The starting design, an 88-residue helical minibinder, lay with its first two helices against the DNA-binding transcriptional activator DecR from Pseudomonadota.

Target sequence: MELDDFDLQILQSLQEDNQRTSQDVAQRVNLSPVSCLRRMKRLREAKVVTADVSVVDPAAVGRGIMMVVLVSLESERADKLDLFKRAMQGAPEIMQCLSVTGEVDFVLTLTMADMAEYEVFAQRHFWGNPNVKRFSTLVVMNRVKNGLTVPVPV

Starting binder sequence: SAEKPMEHYNQMVIDLQAKLDRIGPDPEQRPLLKKVLELKQQYVELAMARAREIRDAGGPGAEDAARILAHLEEKRAELAALIEEVSQ

Co-folded model of the target and the binder:
């Protein structure tokens, strides 16, 4: 649960390249290989490292339209809010669904093959949901920065 | 039902046209220009499909939908010509 300076350095190294061996990471952060391996295992078991995944180019798999959708709901009652959240969690087109403060209730990121696919998606989840008051569709022109890293204080 | 999607996509067409007006003739921007034009074409097709539904239903919005449909048909023809030109 508590992270020391070595744990933080390991996390920074893994965010740069998670293909690094424990021996390589140990050398970089100045630990024995055994200590580094134990720490890396503990960080994963504790879900400090939440996943080890590959990042895929959406265009390479035929999903070259990326969108940001801003959603406002009619009612924020817990039951209706949970229904919307569960629908978003179950939609494979959704990359992120963020409950936010401000003028809208949710910010979604998603990928589509084309606008015809988006029409079907919007009918299913937005126009077909009476609790959706309105939504705005912003198509991403360029992903100026597209990363998953967080700054680690080292 | 069809009025909300038609209005949504028509607004997306308007917003995208504003982006097009800002894209210059710079050769390095031609791939971006083509992507934007193709995207606008898809918005126009969706807006036209929804406008046809409203017109064919014959209700209070049918005359407005017919007018919007005629306008979008002209935009579709212009877009096809522009996409062809940019693709050369």
């Amino acid at each position: 649960m508590e992270l020391d300076d070595f744990d933080l350095q390991i996390l920074q190294s893994l965010q740069e390249d998670n293909q690094r061996t424990s021996q390589d990471v140990a050398q970089r952060v100045n630990l024995s290989p055994v200590s580094c391996l134990r720490r890396m295992k503990r960080l994963r078991e504790a879900k400090v490292v939440t996943a080890d995944v590959s990042v895929v180019d959406p265009a390479a798999v035929g999903r070259g339209i990326m969108m940001v959708v801003l959603v406002s709901l009619e009612s924020e009652r817990a039951d209706k809010l949970d229904l919307f959240k569960r629908a978003m969690q179950g939609a494979p087109e959704i990359m992120q669904c963020l409950s936010v403060t401000g003028e809208v209730d949710f910010v979604l990121t998603l990928t589509m093959a084309d606008m015809a696919e988006y029409e079907v998606f919007a009918q299913r989840h937005f126009w077909g949901n009476p609790n959706v008051k309105r939504f705005s569709t912003l198509v991403v022109m360029n992903r100026v920065k597209n990363g998953l890293t967080v700054p680690v204080p080292v | 039902s069809a009025e909300k999607p038609m209005e949504h996509y028509n607004q997306m067409v308007i917003d995208l046209q504003a982006k097009l007006d800002r894209i210059g003739p710079d050769p390095e921007q031609r791939p971006l220009l083509k992507k934007v034009l193709e995207l606008k074409q898809q918005y126009v097709e969706l807006a036209m499909a929804r406008a046809r539904e409203i017109r064919d239903a014959g209700g209070p919005g049918a005359e407005d939908a017919a007018r919007i449909l005629a306008h979008l048909e002209e935009k579709r023809a212009e877009l096809a010509a522009l996409i062809e030109e940019v693709s050369q």

On binder helix 1, K4, P5, H8 and Y9 gathered around target W127, while H8 and M12 reached the target strand carrying T137. Helix 2 laid mostly nonpolar side chains across target M115, V139 and M141, and its R50 formed a salt bridge with target E119. All structures and outcomes here were computed by a prediction model, not measured in an assay. Each candidate carried substitutions in the binder and was compared with the incumbent, the best design up to that point.

Y43→L replaced a helix 2 tyrosine that rested on target M115 and V139. With this substitution, the target was predicted to be held far more tightly, and the candidate became the incumbent. L43 kept only the M115 contact, and binder H8 gained a hydrogen bond to target Y118. The smaller side chain may have let the helices settle more favorably.

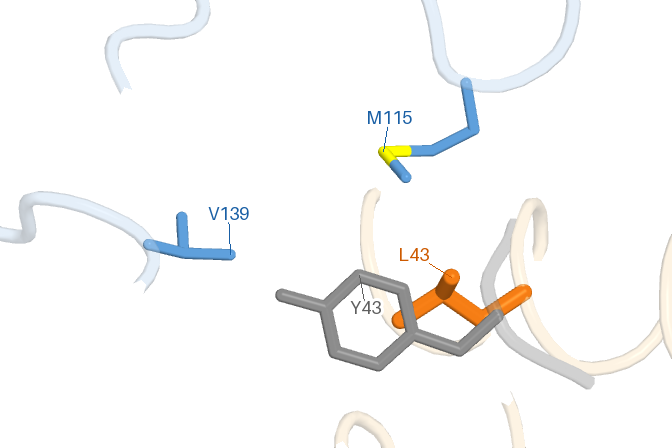
Y43→L beside target M115 and V139, with the old side chain in gray, the new one in orange and target residues in blue. In every panel, a dashed line is a polar contact in that particular model; the text counts only contacts that most of the models share.

M12→Y changed a helix 1 methionine that lay against target T137. Predicted recognition of the target improved over the incumbent, and the substitution was carried forward. Y12 itself only grazed T137, but the pose shifted: binder H8 traded its hydrogen bond to target Y118 for one to the F135 backbone, and binder L33 and V36 reached target M141 and V139, respectively. The gain probably came from this repositioning.

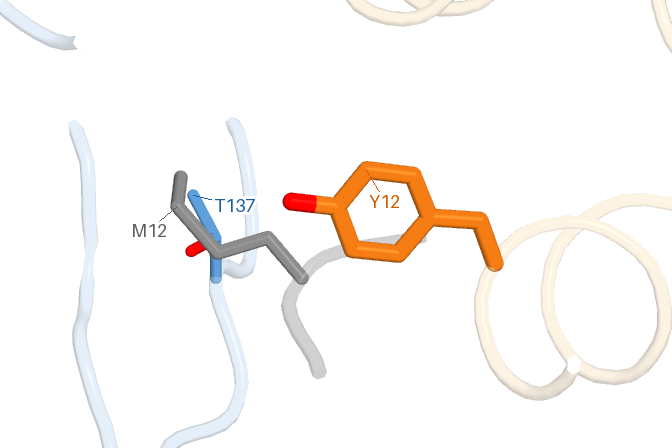
M12→Y near target T137, with the old binder laid onto the new pose.

H8→M removed the histidine that touched target W127 and F135 and bonded to the F135 backbone. Predicted affinity sank far below that of the incumbent. The binder could not be placed reliably, so its contacts were unknown. Methionine cannot donate a side-chain hydrogen bond, which suggested that a polar anchor had been lost.

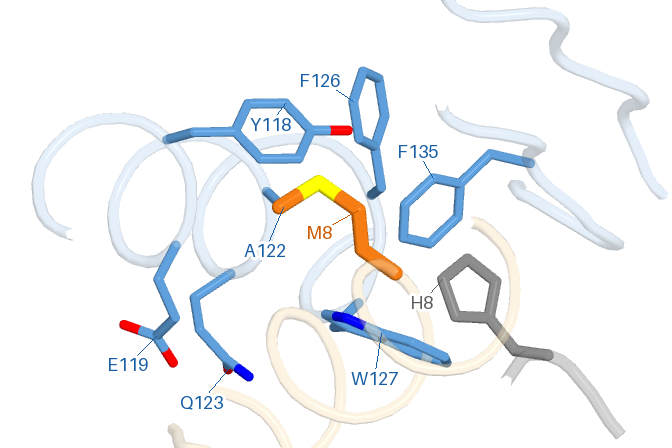
H8→M laid onto the earlier pose, among target Y118, E119, W127 and F135.

L43→M/R50→V altered two helix 2 residues: L43, by then against target M115, Y118 and E119, and R50, which paired with E119 and touched Q123. Modelled binding was far weaker than the incumbent's. M43 reached target M67 but left E119, while V50 scarcely met E119 or Q123. Loss of the salt bridge was a likely cause, although the substitutions were not tested separately.

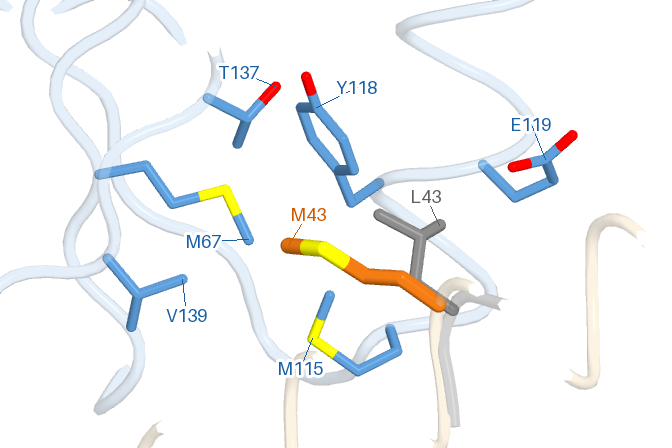
L43→M among target M67, M115, Y118 and E119.

A81→G changed a helix 3 alanine that had no steady contact with the target. In predicted binding, candidate and incumbent were roughly tied, and the incumbent stayed. G81 was likewise away from the interface. Glycine tends to destabilize helices, but no such cost was evident here.

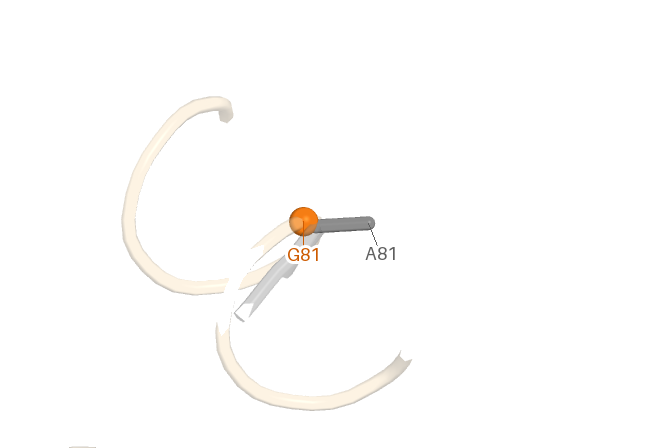
A81→G, with no target residue close enough to be drawn.

K4→V/R50→Y replaced the binder's salt-bridge partners for target E74 and E119, respectively. Judged against the incumbent, the computed hold on the target was far looser. No dependable pose emerged. Neither new side chain is positively charged, so lost pairing with the glutamates was a plausible cause, though the share of each substitution was unknown.

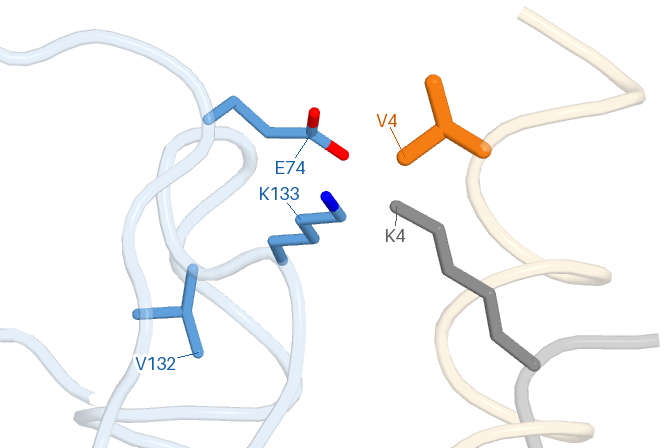
K4→V laid onto the earlier pose, near target E74, V132 and K133.

L32→F/L43→Q changed two helix 2 leucines, the first against target loop residues M141 and N142, the second against target M115, Y118 and E119. With both substitutions, the target was expected to be held far more weakly. The model found no convincing placement. A polar amide may have suited the largely nonpolar site at position 43 poorly, or the phenyl ring may have crowded the loop.

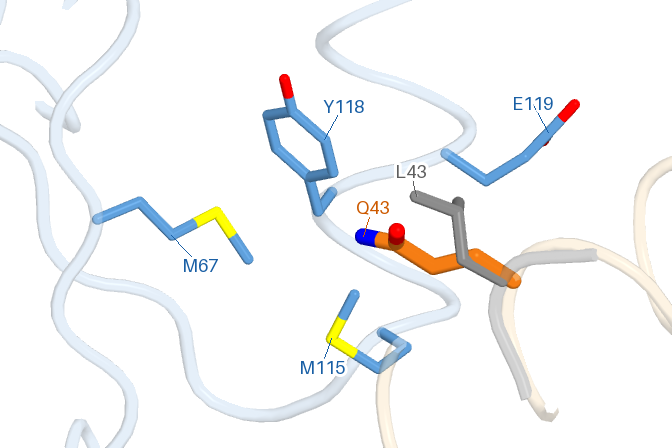
L43→Q laid onto the earlier pose, among target M67, M115, Y118 and E119.

L33→F/K40→F, also on helix 2, replaced a leucine touching target M141 and a lysine hydrogen-bonded to the target T137 backbone. Predicted recognition improved, and this candidate became the incumbent. F33 stayed on M141, and F40 lay against target V139. Binder Y12 now contacted target S136 and T137 and hydrogen-bonded to the T137 backbone. Added nonpolar packing and the handover of that backbone from K40 to Y12 could both have helped, but neither substitution could be credited alone.

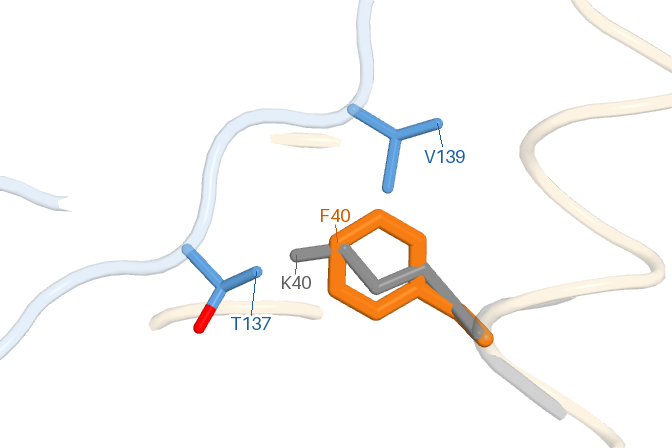
K40→F beside target T137 and V139.

H8→Y put a larger ring in place of the histidine that met target W127 and F135. Predicted affinity stayed about level with the incumbent, which was retained. Y8 kept both neighbors and hydrogen-bonded to target T137, while binder Y12 lost a hydrogen bond to that residue. Binder K4 also picked up target V132 and K133. The gains and losses apparently offset each other.

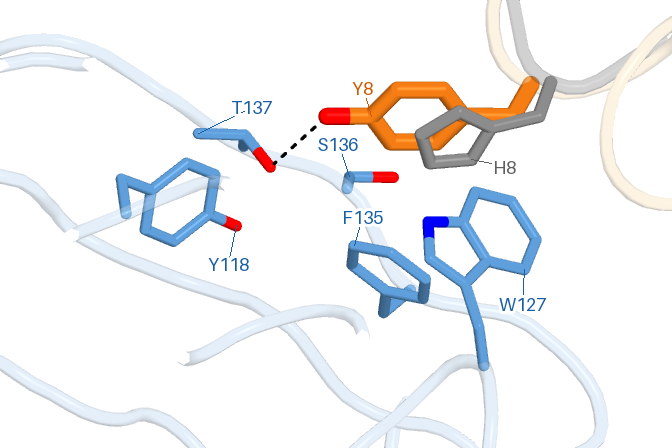
H8→Y among target W127, F135, S136 and T137.

Q29→E introduced a negative charge at a helix 2 position that only brushed target M141. Modelled binding was essentially equivalent to the incumbent's, and the substitution was not kept. E29 made the same glancing contact, probably too peripheral for its charge to matter.

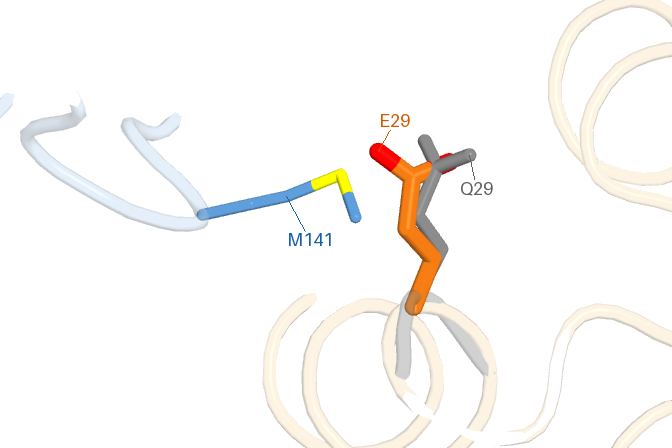
Q29→E near target M141.

F33→S exchanged the ring lying on target M141 for a small polar side chain. In predicted binding, the advantage went to the incumbent by a wide margin. The candidate had no reliable pose. Since both leucine and phenylalanine had reached M141 from this position, serine probably lacked the nonpolar bulk to cover it.

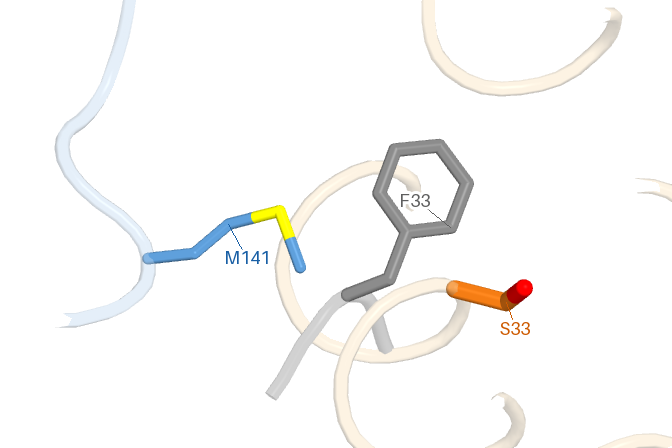
F33→S laid onto the earlier pose, beside target M141.

H8→N substituted an amide for the ring that touched target W127 and bonded to the F135 backbone. The computed hold on the target was neither clearly firmer nor looser, so H8 remained. N8 no longer packed against F135 but preserved the backbone hydrogen bond and the W127 contact. Histidine, tyrosine and asparagine can all donate a hydrogen bond and methionine cannot, so that ability seemed more important here than a ring.

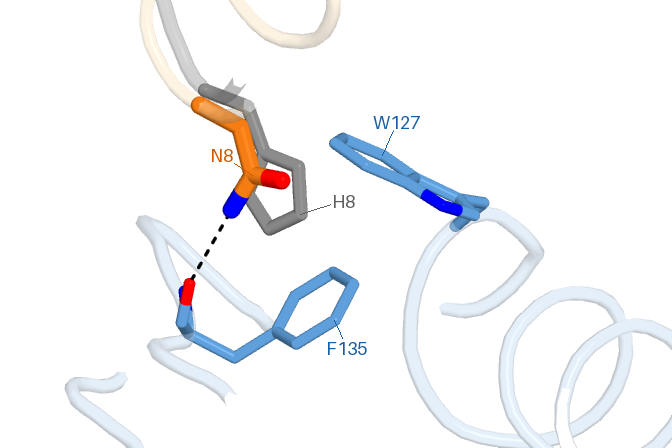
H8→N beside target W127 and F135.

Y12→M restored the starting residue where tyrosine now contacted target S136 and hydrogen-bonded to T137. With this reversion, the target was predicted to be held far more weakly. M12 touched T137 without bonding to it, and the pose shifted. Binder H8 switched from the target F135 backbone to Y118, while binder F33 and V36 lost target M141 and V139, respectively. Tyrosine therefore appeared to influence the seating of both helices.

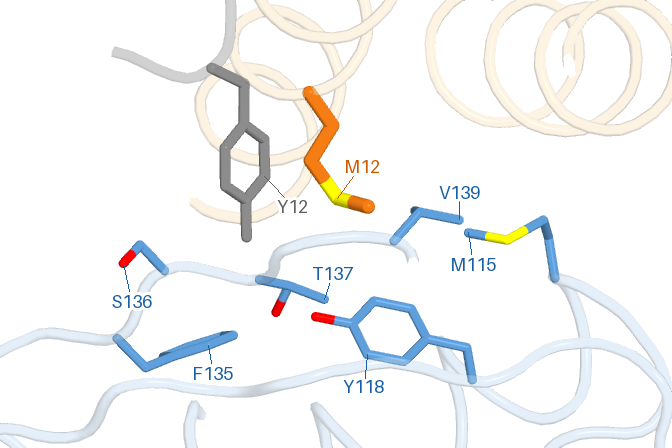
Y12→M among target Y118, F135, S136, T137 and V139.

L46→R/R50→K changed the leucine resting on target M115, A116 and E119 and the arginine paired with E119. Predicted recognition was poorer than in the incumbent. R46 took over the salt bridge but lost M115, and K50 hardly reached target E119 or Q123. Moving the charge pair one helical turn apparently did not make up for the lost packing, though the two effects were not isolated.

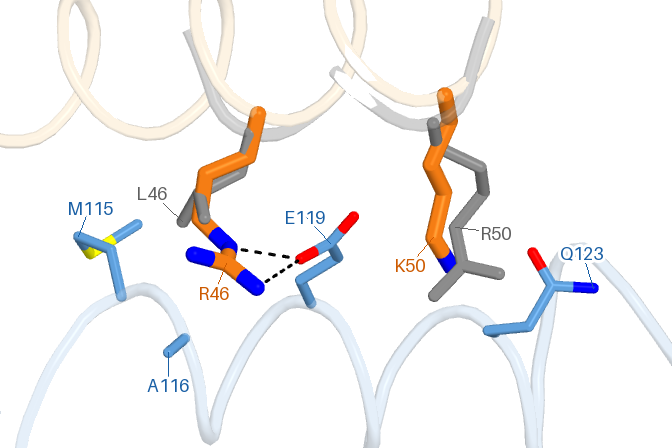
L46→R/R50→K beside target M115, A116, E119 and Q123.

Y12→F removed only the hydroxyl from the tyrosine that lay on target S136 and bonded to T137. Predicted affinity fell far below the incumbent's. F12 touched target T137 and V139 but formed no hydrogen bond, and binder H8 again moved from the target F135 backbone to Y118. Together with the methionine result, this pointed to the hydroxyl as the feature that kept helix 1 aligned with the target strand.

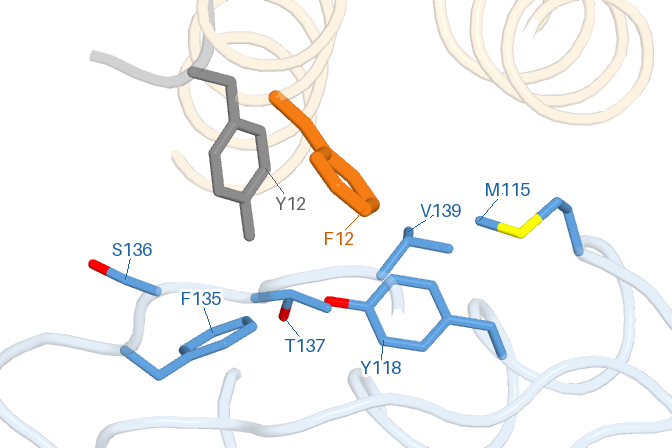
Y12→F among target Y118, F135, S136, T137 and V139.

L39→V shortened a helix 2 side chain in contact with target I65 and M115. Modelled binding was weaker than the incumbent's. The valine kept M115 and touched target V139 but no longer reached I65. Its shorter reach, perhaps along with its lower helix propensity, was the likely reason.

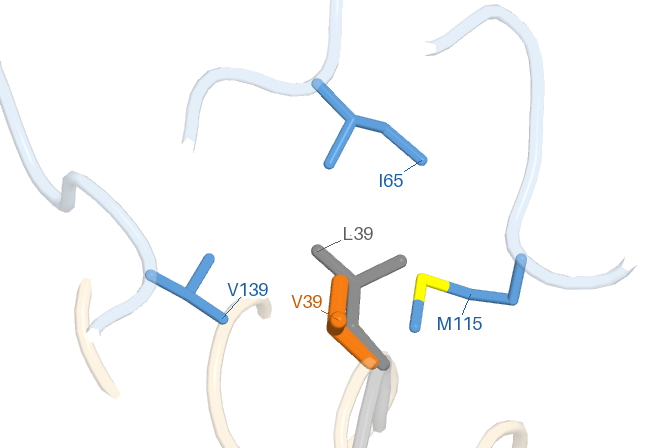
L39→V among target I65, M115 and V139.

P5→F replaced the proline near the start of helix 1 that rested on target W127. Predicted binding was about tied, and the incumbent was kept. F5 lay against the same tryptophan and found no new partner, so the larger surface seemed to add little.

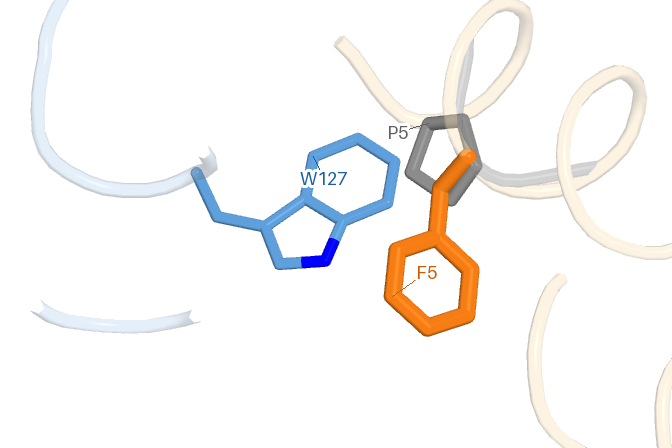
P5→F beside target W127.

The best design overall carried M12→Y/L33→F/K40→F/Y43→L. Its interface was modelled with confidence, and it was predicted to bind far better than the starting design.

Final binder sequence: SAEKPMEHYNQYVIDLQAKLDRIGPDPEQRPLFKKVLELFQQLVELAMARAREIRDAGGPGAEDAARILAHLEEKRAELAALIEEVSQ

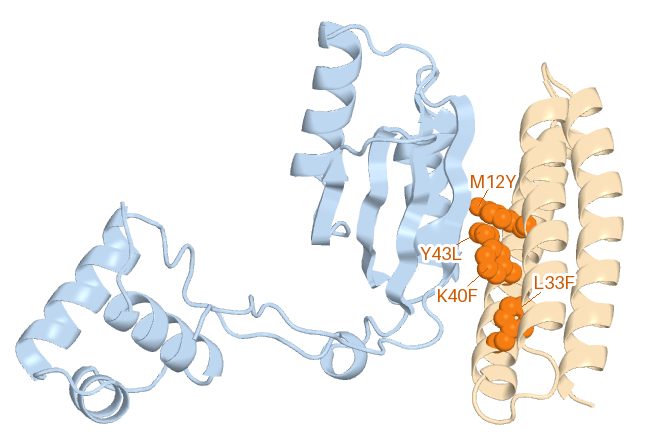
The final complex, with the target in pale blue, the binder in pale orange and the side chains of M12→Y/L33→F/K40→F/Y43→L as orange spheres.

Taken together, the predictions favored a binder that met the DecR strand from F135 to T137 with hydrogen bonds and covered the neighboring nonpolar surface. On binder helix 1, this meant tyrosine at position 12, bonded to target T137, and a hydrogen-bond donor at position 8 beside target W127, where histidine, asparagine and tyrosine served about equally. On helix 2, they favored leucines at 39 and 43 around target M115, and the phenylalanine pair at 33 and 40 over target M141 and V139. The best design also retained binder L32 and L46 for packing, and K4 and R50 opposite target E74 and E119, although these were only varied in combinations.

The predictions disfavored methionine at binder position 8, methionine or phenylalanine at 12, serine at 33, valine at 39 and the original tyrosine at 43, as well as every combination that replaced L43 or R50. Binder positions 5, 29 and 81 tolerated the substitutions tried but offered no predicted gain.